A nanobody against the UPF0251 protein FCL40_10695

The target is FCL40_10695, a UPF0251 family protein from Gammaproteobacteria. Its binding site combines the N-terminal loop, short strands and the faces of several helices, mixing charged and hydrophobic side chains.

Target sequence: MPRPKLTRKVRCRAPFSLYKPNGVPGKDLIKLPLGADELEAMRLTDMEGMSQQQAAQEMGVSRQTLGNIVTSARRKVVSALVRGQALEMESSLPFDPEQEEQ

Starting nanobody: QVKLEESGGGSVQAGGSLRLSCAASGHISRFNAMGWFRQVPGKEREGVARIDTIFGDTWYADSVRDRFTISQDNAKNTVYLQMNSLKLEDTAIYYCTLGREWGYSGRVEYLVWGQGTQVTVSS

Here is the predicted structure of the unmutated complex.
């Protein structure tokens, strides 16, 4: 699946790096990597109520690309809820070598 | 730790077929991408095919599109590369890889690599 090369403007960070089902040990949960672009697209459209055209402008992408990002993001969130998976947030913290070791 | 074990390489005449397999073992729950790269001596390693192991989406390099098919068996943590209509230029070392694809940005972190399996196509 080819990806556009355009730089995407992202203004939000998730407050936590991992969202998972309660009471399930995280080590064996399937973890869906949620990109910073995906979180931002849902924030703008689903939380802030922007049109796709407005959200695309905010992110510096085409309306078609914004729609693809939102579709990808929504599938991951719904999969995590339906299948009991975790979401791992790209934008919650800068990449941390200490976390990689854990 | 996480290991990738490749099999299925070998020699075949042009126009023939081969099927590569790659089995992942260990704690693989953090990964959502598996795929194949290849390398010809003296050239850079290039991507061949990739599959999203959660949703099944696939990607192929233009040079192999319609000739190669990537597929998976989730119960065995195994991906397959069916290589049909093989050409001389498909001769290379094929490497299995396991990684994480973040977002819709096109960034894939390839974190684990197999040892490689030789594919040789002769006329």

Numbering is sequential along each chain and follows no antibody scheme. Structures and outcomes alike are computed, with nothing measured in a laboratory. Each design adds swaps to the template, the best binder so far.

The first design is Y104E+G106Y, in CDR3. Y104 packs on target N68 and I69 and makes backbone hydrogen bonds to R8 and D37, while G106 has no steady contact. Carrying these swaps, the binder improves in predicted binding and becomes the template. E104 keeps the packing and forms a salt bridge with target R8, despite lying near the like-charged D37. Y106 finds no steady partner, so the bridge is the likelier cause, though neither swap is tested alone.

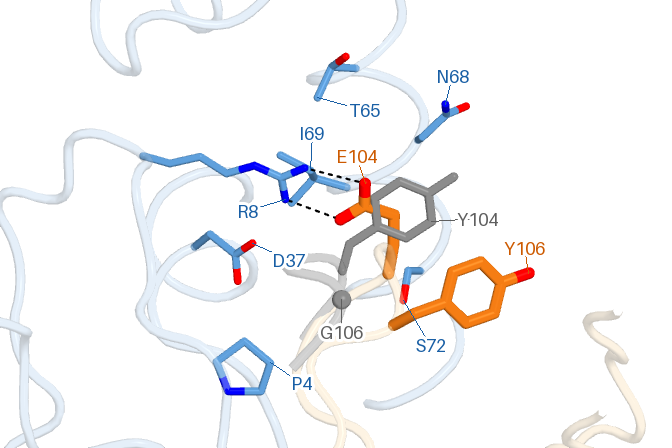
Y104E+G106Y near target R8, D37, N68 and I69, with old side chains gray, new ones orange and target residues blue. Each close-up shows one of several predicted models, with close polar atoms joined by dashes; only those that persist from model to model count as bonds in the text.

E101R+W102Y changes two CDR3 neighbors. E101 grazes target P33 and K76, whereas W102 packs on R3, P33, L34, E88 and E90. In the model, this variant looks like a worse binder than the template. Both new residues gain hydrogen bonds, but Y102 misses target L34 and E88. The polar gains may not repay the loss of tryptophan's broad ring.

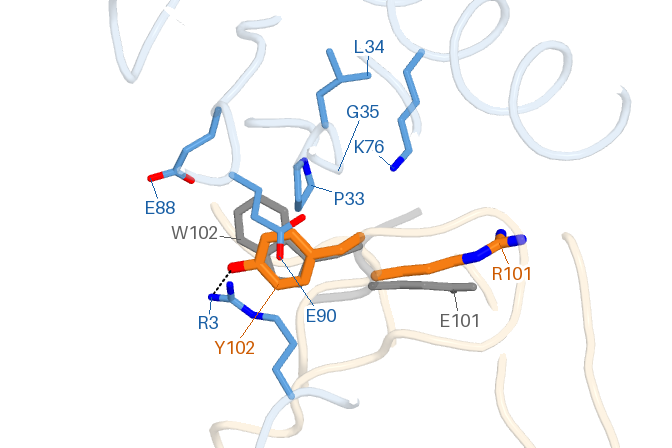
E101R+W102Y near target R3, P33, L34, K76 and E88.

W102G+G103S replaces the same tryptophan and a glycine that brushes target G35, D37, E38, S72 and K76. The variant shows poorer predicted binding. The pose shifts, G102 only skims target G35, and S103 forms a backbone hydrogen bond with A36. Lost packing is a plausible cause.

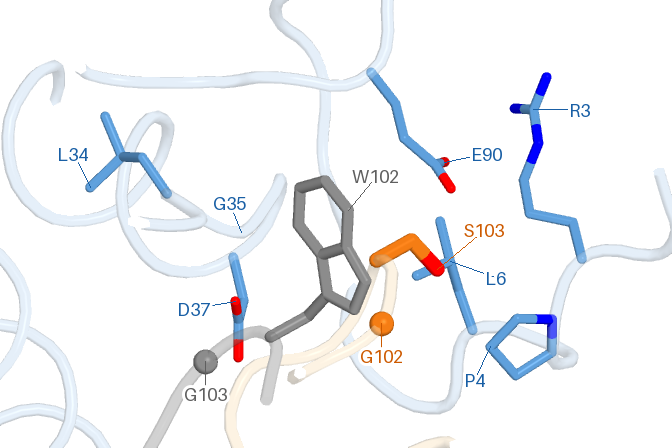
W102G+G103S near target R3, L34, G35, D37 and E90.

W102F+S105R alters W102, with its packing around target P33, and S105, which has no steady contact. The predicted verdict is a loss. The pose shifts, and F102 covers target P33, G35 and E90 but not R3, L34 or E88. R105 gains no lasting partner. Being aromatic may not be enough at position 102.

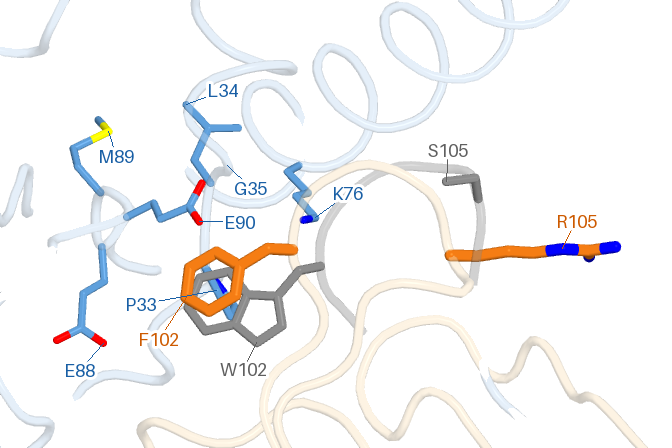
W102F+S105R near target P33, L34, G35, E88 and E90.

F55S+D57L lies in CDR2. F55 packs on target R75, K76 and S79, and D57 forms a salt bridge with R75. The pair is predicted to be strongly detrimental to binding. No reliable pose emerges, perhaps because both holds on this helix disappear together.

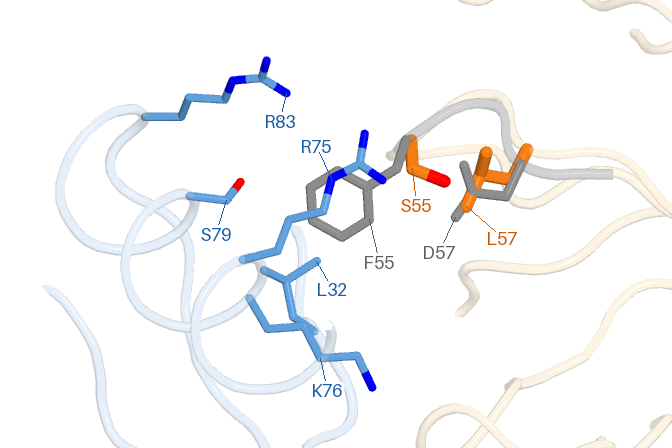
F55S+D57L near target R75, K76 and S79.

In S29L+Y106V, the CDR1 serine hydrogen-bonds to the backbone of target K27 and L29 and pairs backbone to backbone with K31. Y106 has no steady contact. This form is predicted to grip the target more tightly and becomes the template. The new leucine keeps the backbone pairing and packs on target D28, L29 and I30, while V106 only grazes P4 and R8. Burying nonpolar surface may be worth more than serine's hydrogen bonds. However, binder G103 also gains a hydrogen bond to target S72, and binder R107 a salt bridge to target D37, so the credit is uncertain.

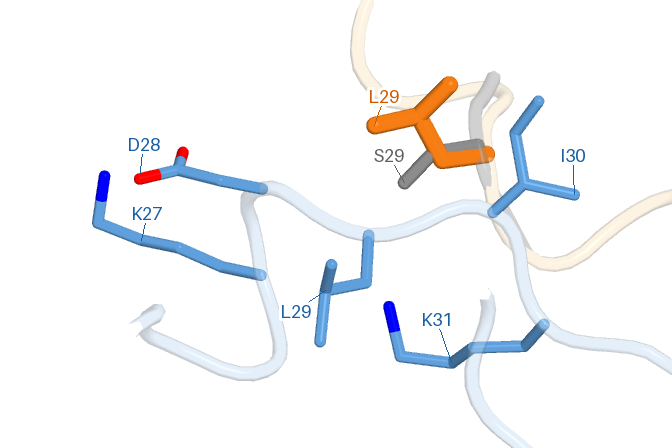
S29L near target K27, D28, L29, I30 and K31.

W102R+E104Y replaces the tryptophan on target P33 and the glutamate bridging to R8. With these swaps, the binder is greatly impaired in predicted binding. R102 hardly reaches target P33 and E90. Y104 packs on target N68, I69 and S72 but cannot form the salt bridge. Both losses probably contribute.

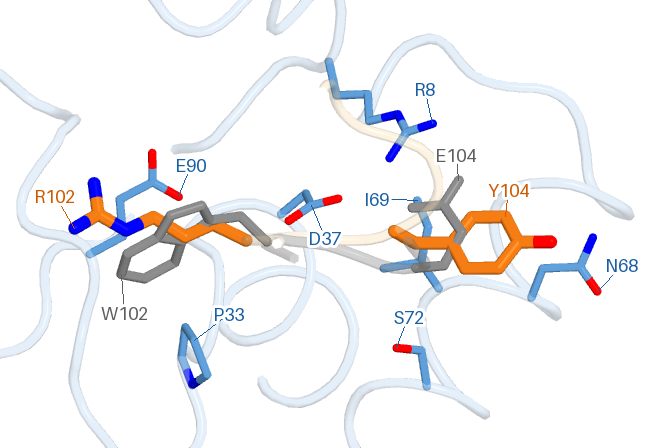
W102R+E104Y near target R8, P33, N68, I69 and E90.

I54Y+V108A changes a CDR2 isoleucine resting on target L32 and a CDR3 valine brushing P2 and P4. The modelled variant looks like a much worse binder than the template. Y54 adds packing on target I30 and Q85 and hydrogen bonds to R83 and Q85, while A108 has no steady contact. Binder G103 loses its bonds to target S72 and K76. The local gains do not explain the result, though the larger ring may unsettle CDR3 from a distance.

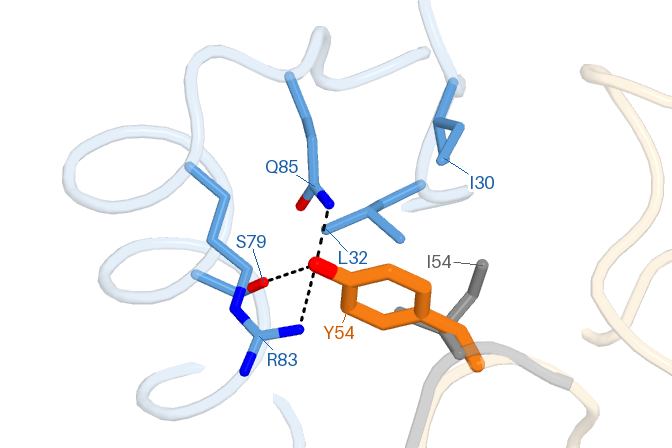
I54Y near target I30, L32, R83 and Q85.

R107Y+E109D alters two charged CDR3 residues. R107 packs on target P4 and L6 and forms salt bridges with D37 and E90, while E109 packs and pairs with R3. The variant shows far poorer predicted binding. Y107 rests only on target K5, and D109 has no steady partner. Tyrosine lacks the charge, and aspartate, one carbon shorter than glutamate, may lack the reach.

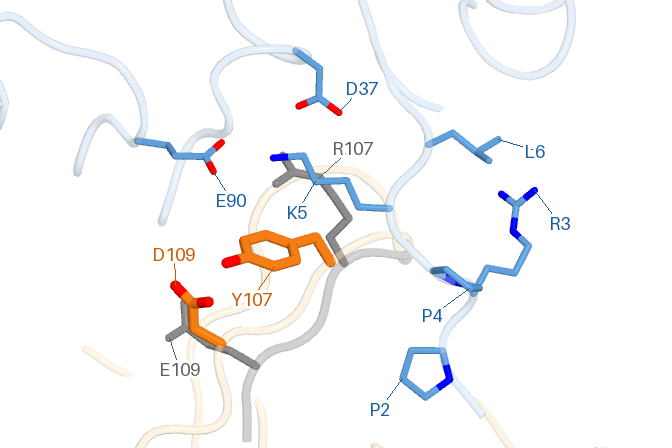
R107Y+E109D near target R3, K5, D37 and E90.

In L29E+G103P, the binder's leucine packs on target D28, L29 and I30, and the backbone of G103 hydrogen-bonds to target E38, S72 and K76. The computed verdict is a heavy loss. The model finds no dependable pose. Glutamate could be repelled by target D28, and proline removes a backbone donor while restricting the loop, so either might be responsible.

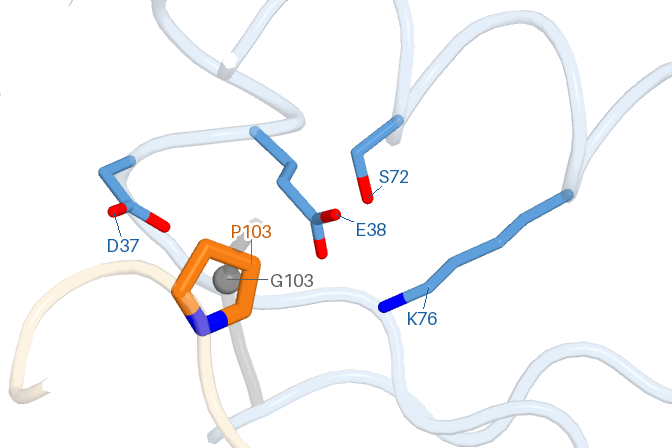
G103P near target D37, E38, S72 and K76.

F55N+G103W changes the ring on target R75, K76 and S79 and the glycine bonded to E38, S72 and K76. It is predicted to be highly detrimental to binding. The pose is again unresolved. Asparagine offers little packing surface, and tryptophan probably cannot fit where the backbone runs so close to the target.

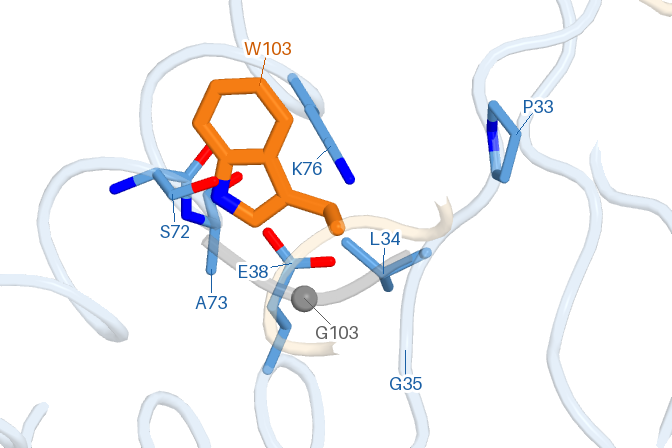
G103W, laid onto the template's pose, near target G35, E38, S72 and K76.

R30G+F55Q replaces a CDR1 arginine that grazes target K31 and E88, along with the phenylalanine on R75, K76 and S79. This form is expected to grip the target far less tightly. G30 still brushes target K31. Q55 hydrogen-bonds to and packs on target R75 but leaves K76 and S79 uncovered. As with serine and asparagine, a polar side chain seems a poor substitute for the ring, though each comes with a second swap.

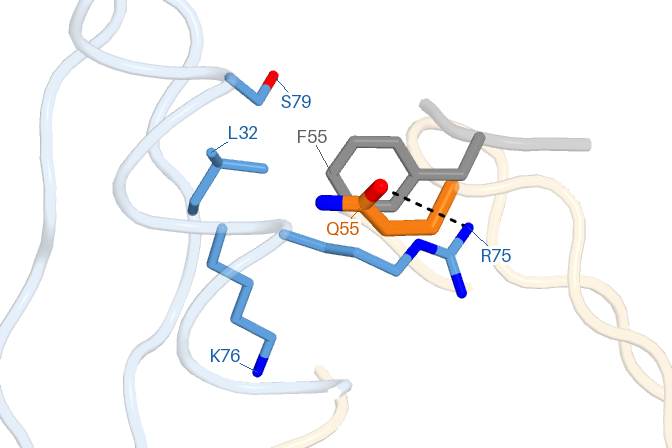
F55Q near target L32, R75, K76 and S79.

E101T+W102Y revisits the light contact with target P33 and K76 and the broad tryptophan contact beside it. Carrying this pair, the binder is severely impaired in predicted binding. T101 makes a backbone hydrogen bond to target K76, and Y102 covers only P33, G35 and E90. Tyrosine falls short with either neighbor, pointing toward the missing tryptophan, while the steeper drop here suggests that position 101 also matters.

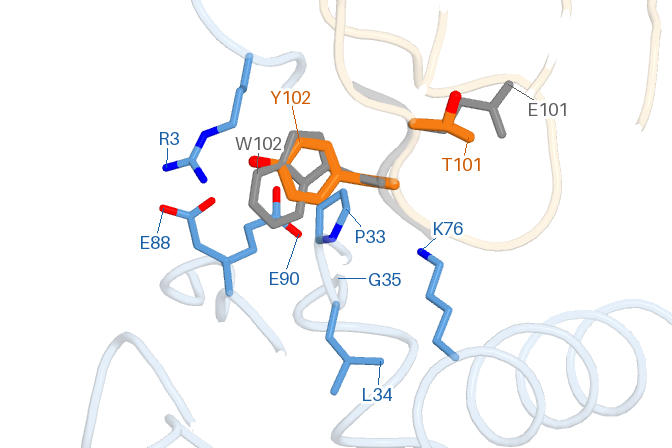
E101T+W102Y near target P33, G35, K76 and E90.

L29I+Y110D changes the leucine lying along target residues 28 to 31 and a CDR3 tyrosine that packs on target M1 and pairs with its backbone. The variant looks like a far worse binder in the prediction. It adopts a different pose, with I29 skimming target P33 and D110 hydrogen-bonding to target T65. Isoleucine's branching near the backbone or the loss of the tyrosine could be the cause.

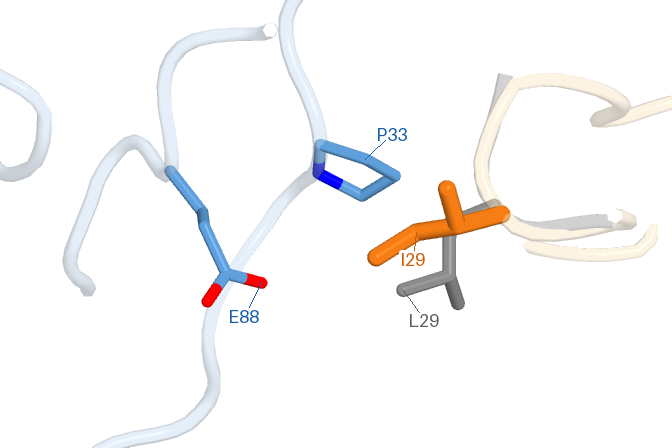
L29I near target P33 and E88, with the old binder laid onto the new pose.

W102V+V108M swaps the tryptophan spanning target R3, P33, L34, E88 and E90, and the valine brushing P2 and P4. It shows much poorer predicted binding. The pose shifts, and neither new residue holds a steady contact. Valine is hydrophobic but presumably too small to span this patch.

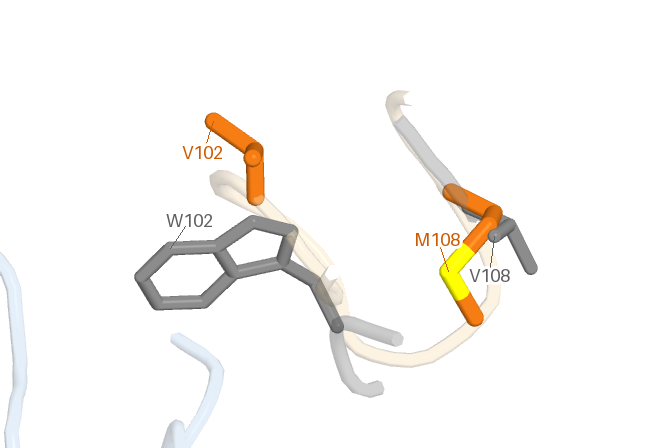
W102V+V108M, with the old binder laid onto the new pose and no target residue close enough to draw.

In I54Y+R100G, the isoleucine rests on target L32, while the CDR3 arginine packs on P33 and forms a salt bridge with E88, close to the like-charged R3. The predicted verdict is a large loss. No trustworthy pose remains. Losing the bridge may matter, but both designs containing Y54 fare badly, so R100G cannot be blamed alone.

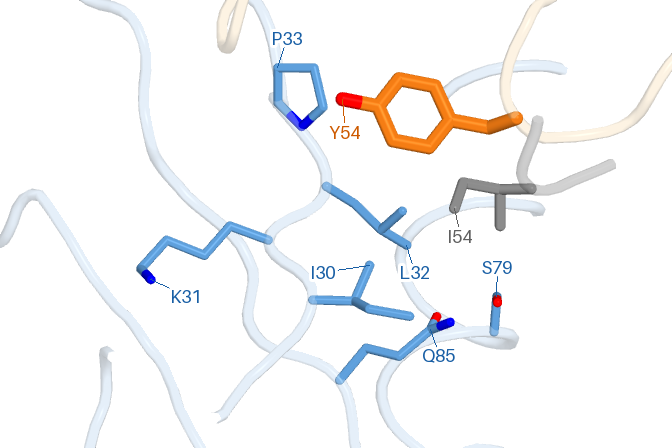
I54Y near target I30, L32, P33 and Q85.

The best design overall is the template carrying S29L+Y104E+G106V. It is predicted to bind better than the start, and its interface is modelled with confidence.

Final sequence: QVKLEESGGGSVQAGGSLRLSCAASGHILRFNAMGWFRQVPGKEREGVARIDTIFGDTWYADSVRDRFTISQDNAKNTVYLQMNSLKLEDTAIYYCTLGREWGESVRVEYLVWGQGTQVTVSS

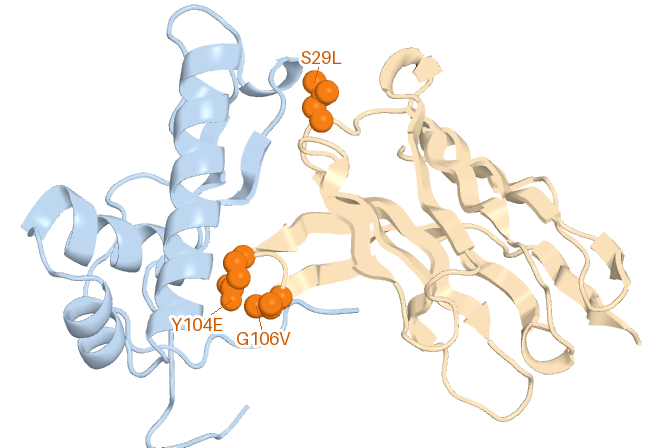
The final complex, with the target pale blue, the binder pale orange and side chains differing from the start as orange spheres.

The predictions favor a binder whose CDR3 carries much of the interface, with tryptophan at 102 over the target's P33 region and glycine at 103 against its helices. Around these, they favor long, complementary charges: binder R100 for target E88, E104 for R8, R107 for D37 and E90, and E109 for R3. The other loops supply leucine at 29 along target residues 28 to 31, isoleucine at 54 on target L32, and phenylalanine at 55 with aspartate at 57 against the helix bearing target R75. Binder Y110 holds the target's N-terminus, while position 106 contributes little direct contact.

The models disfavor replacing W102, adding bulk or rigidity at 103, putting tyrosine at 54 or a polar residue at 55, and breaking the salt bridges. Extra hydrogen bonds do not appear to make up for lost packing by the large rings. Because every design combines swaps, these preferences remain inferences, best supported where several designs agree, as at 102 and 55.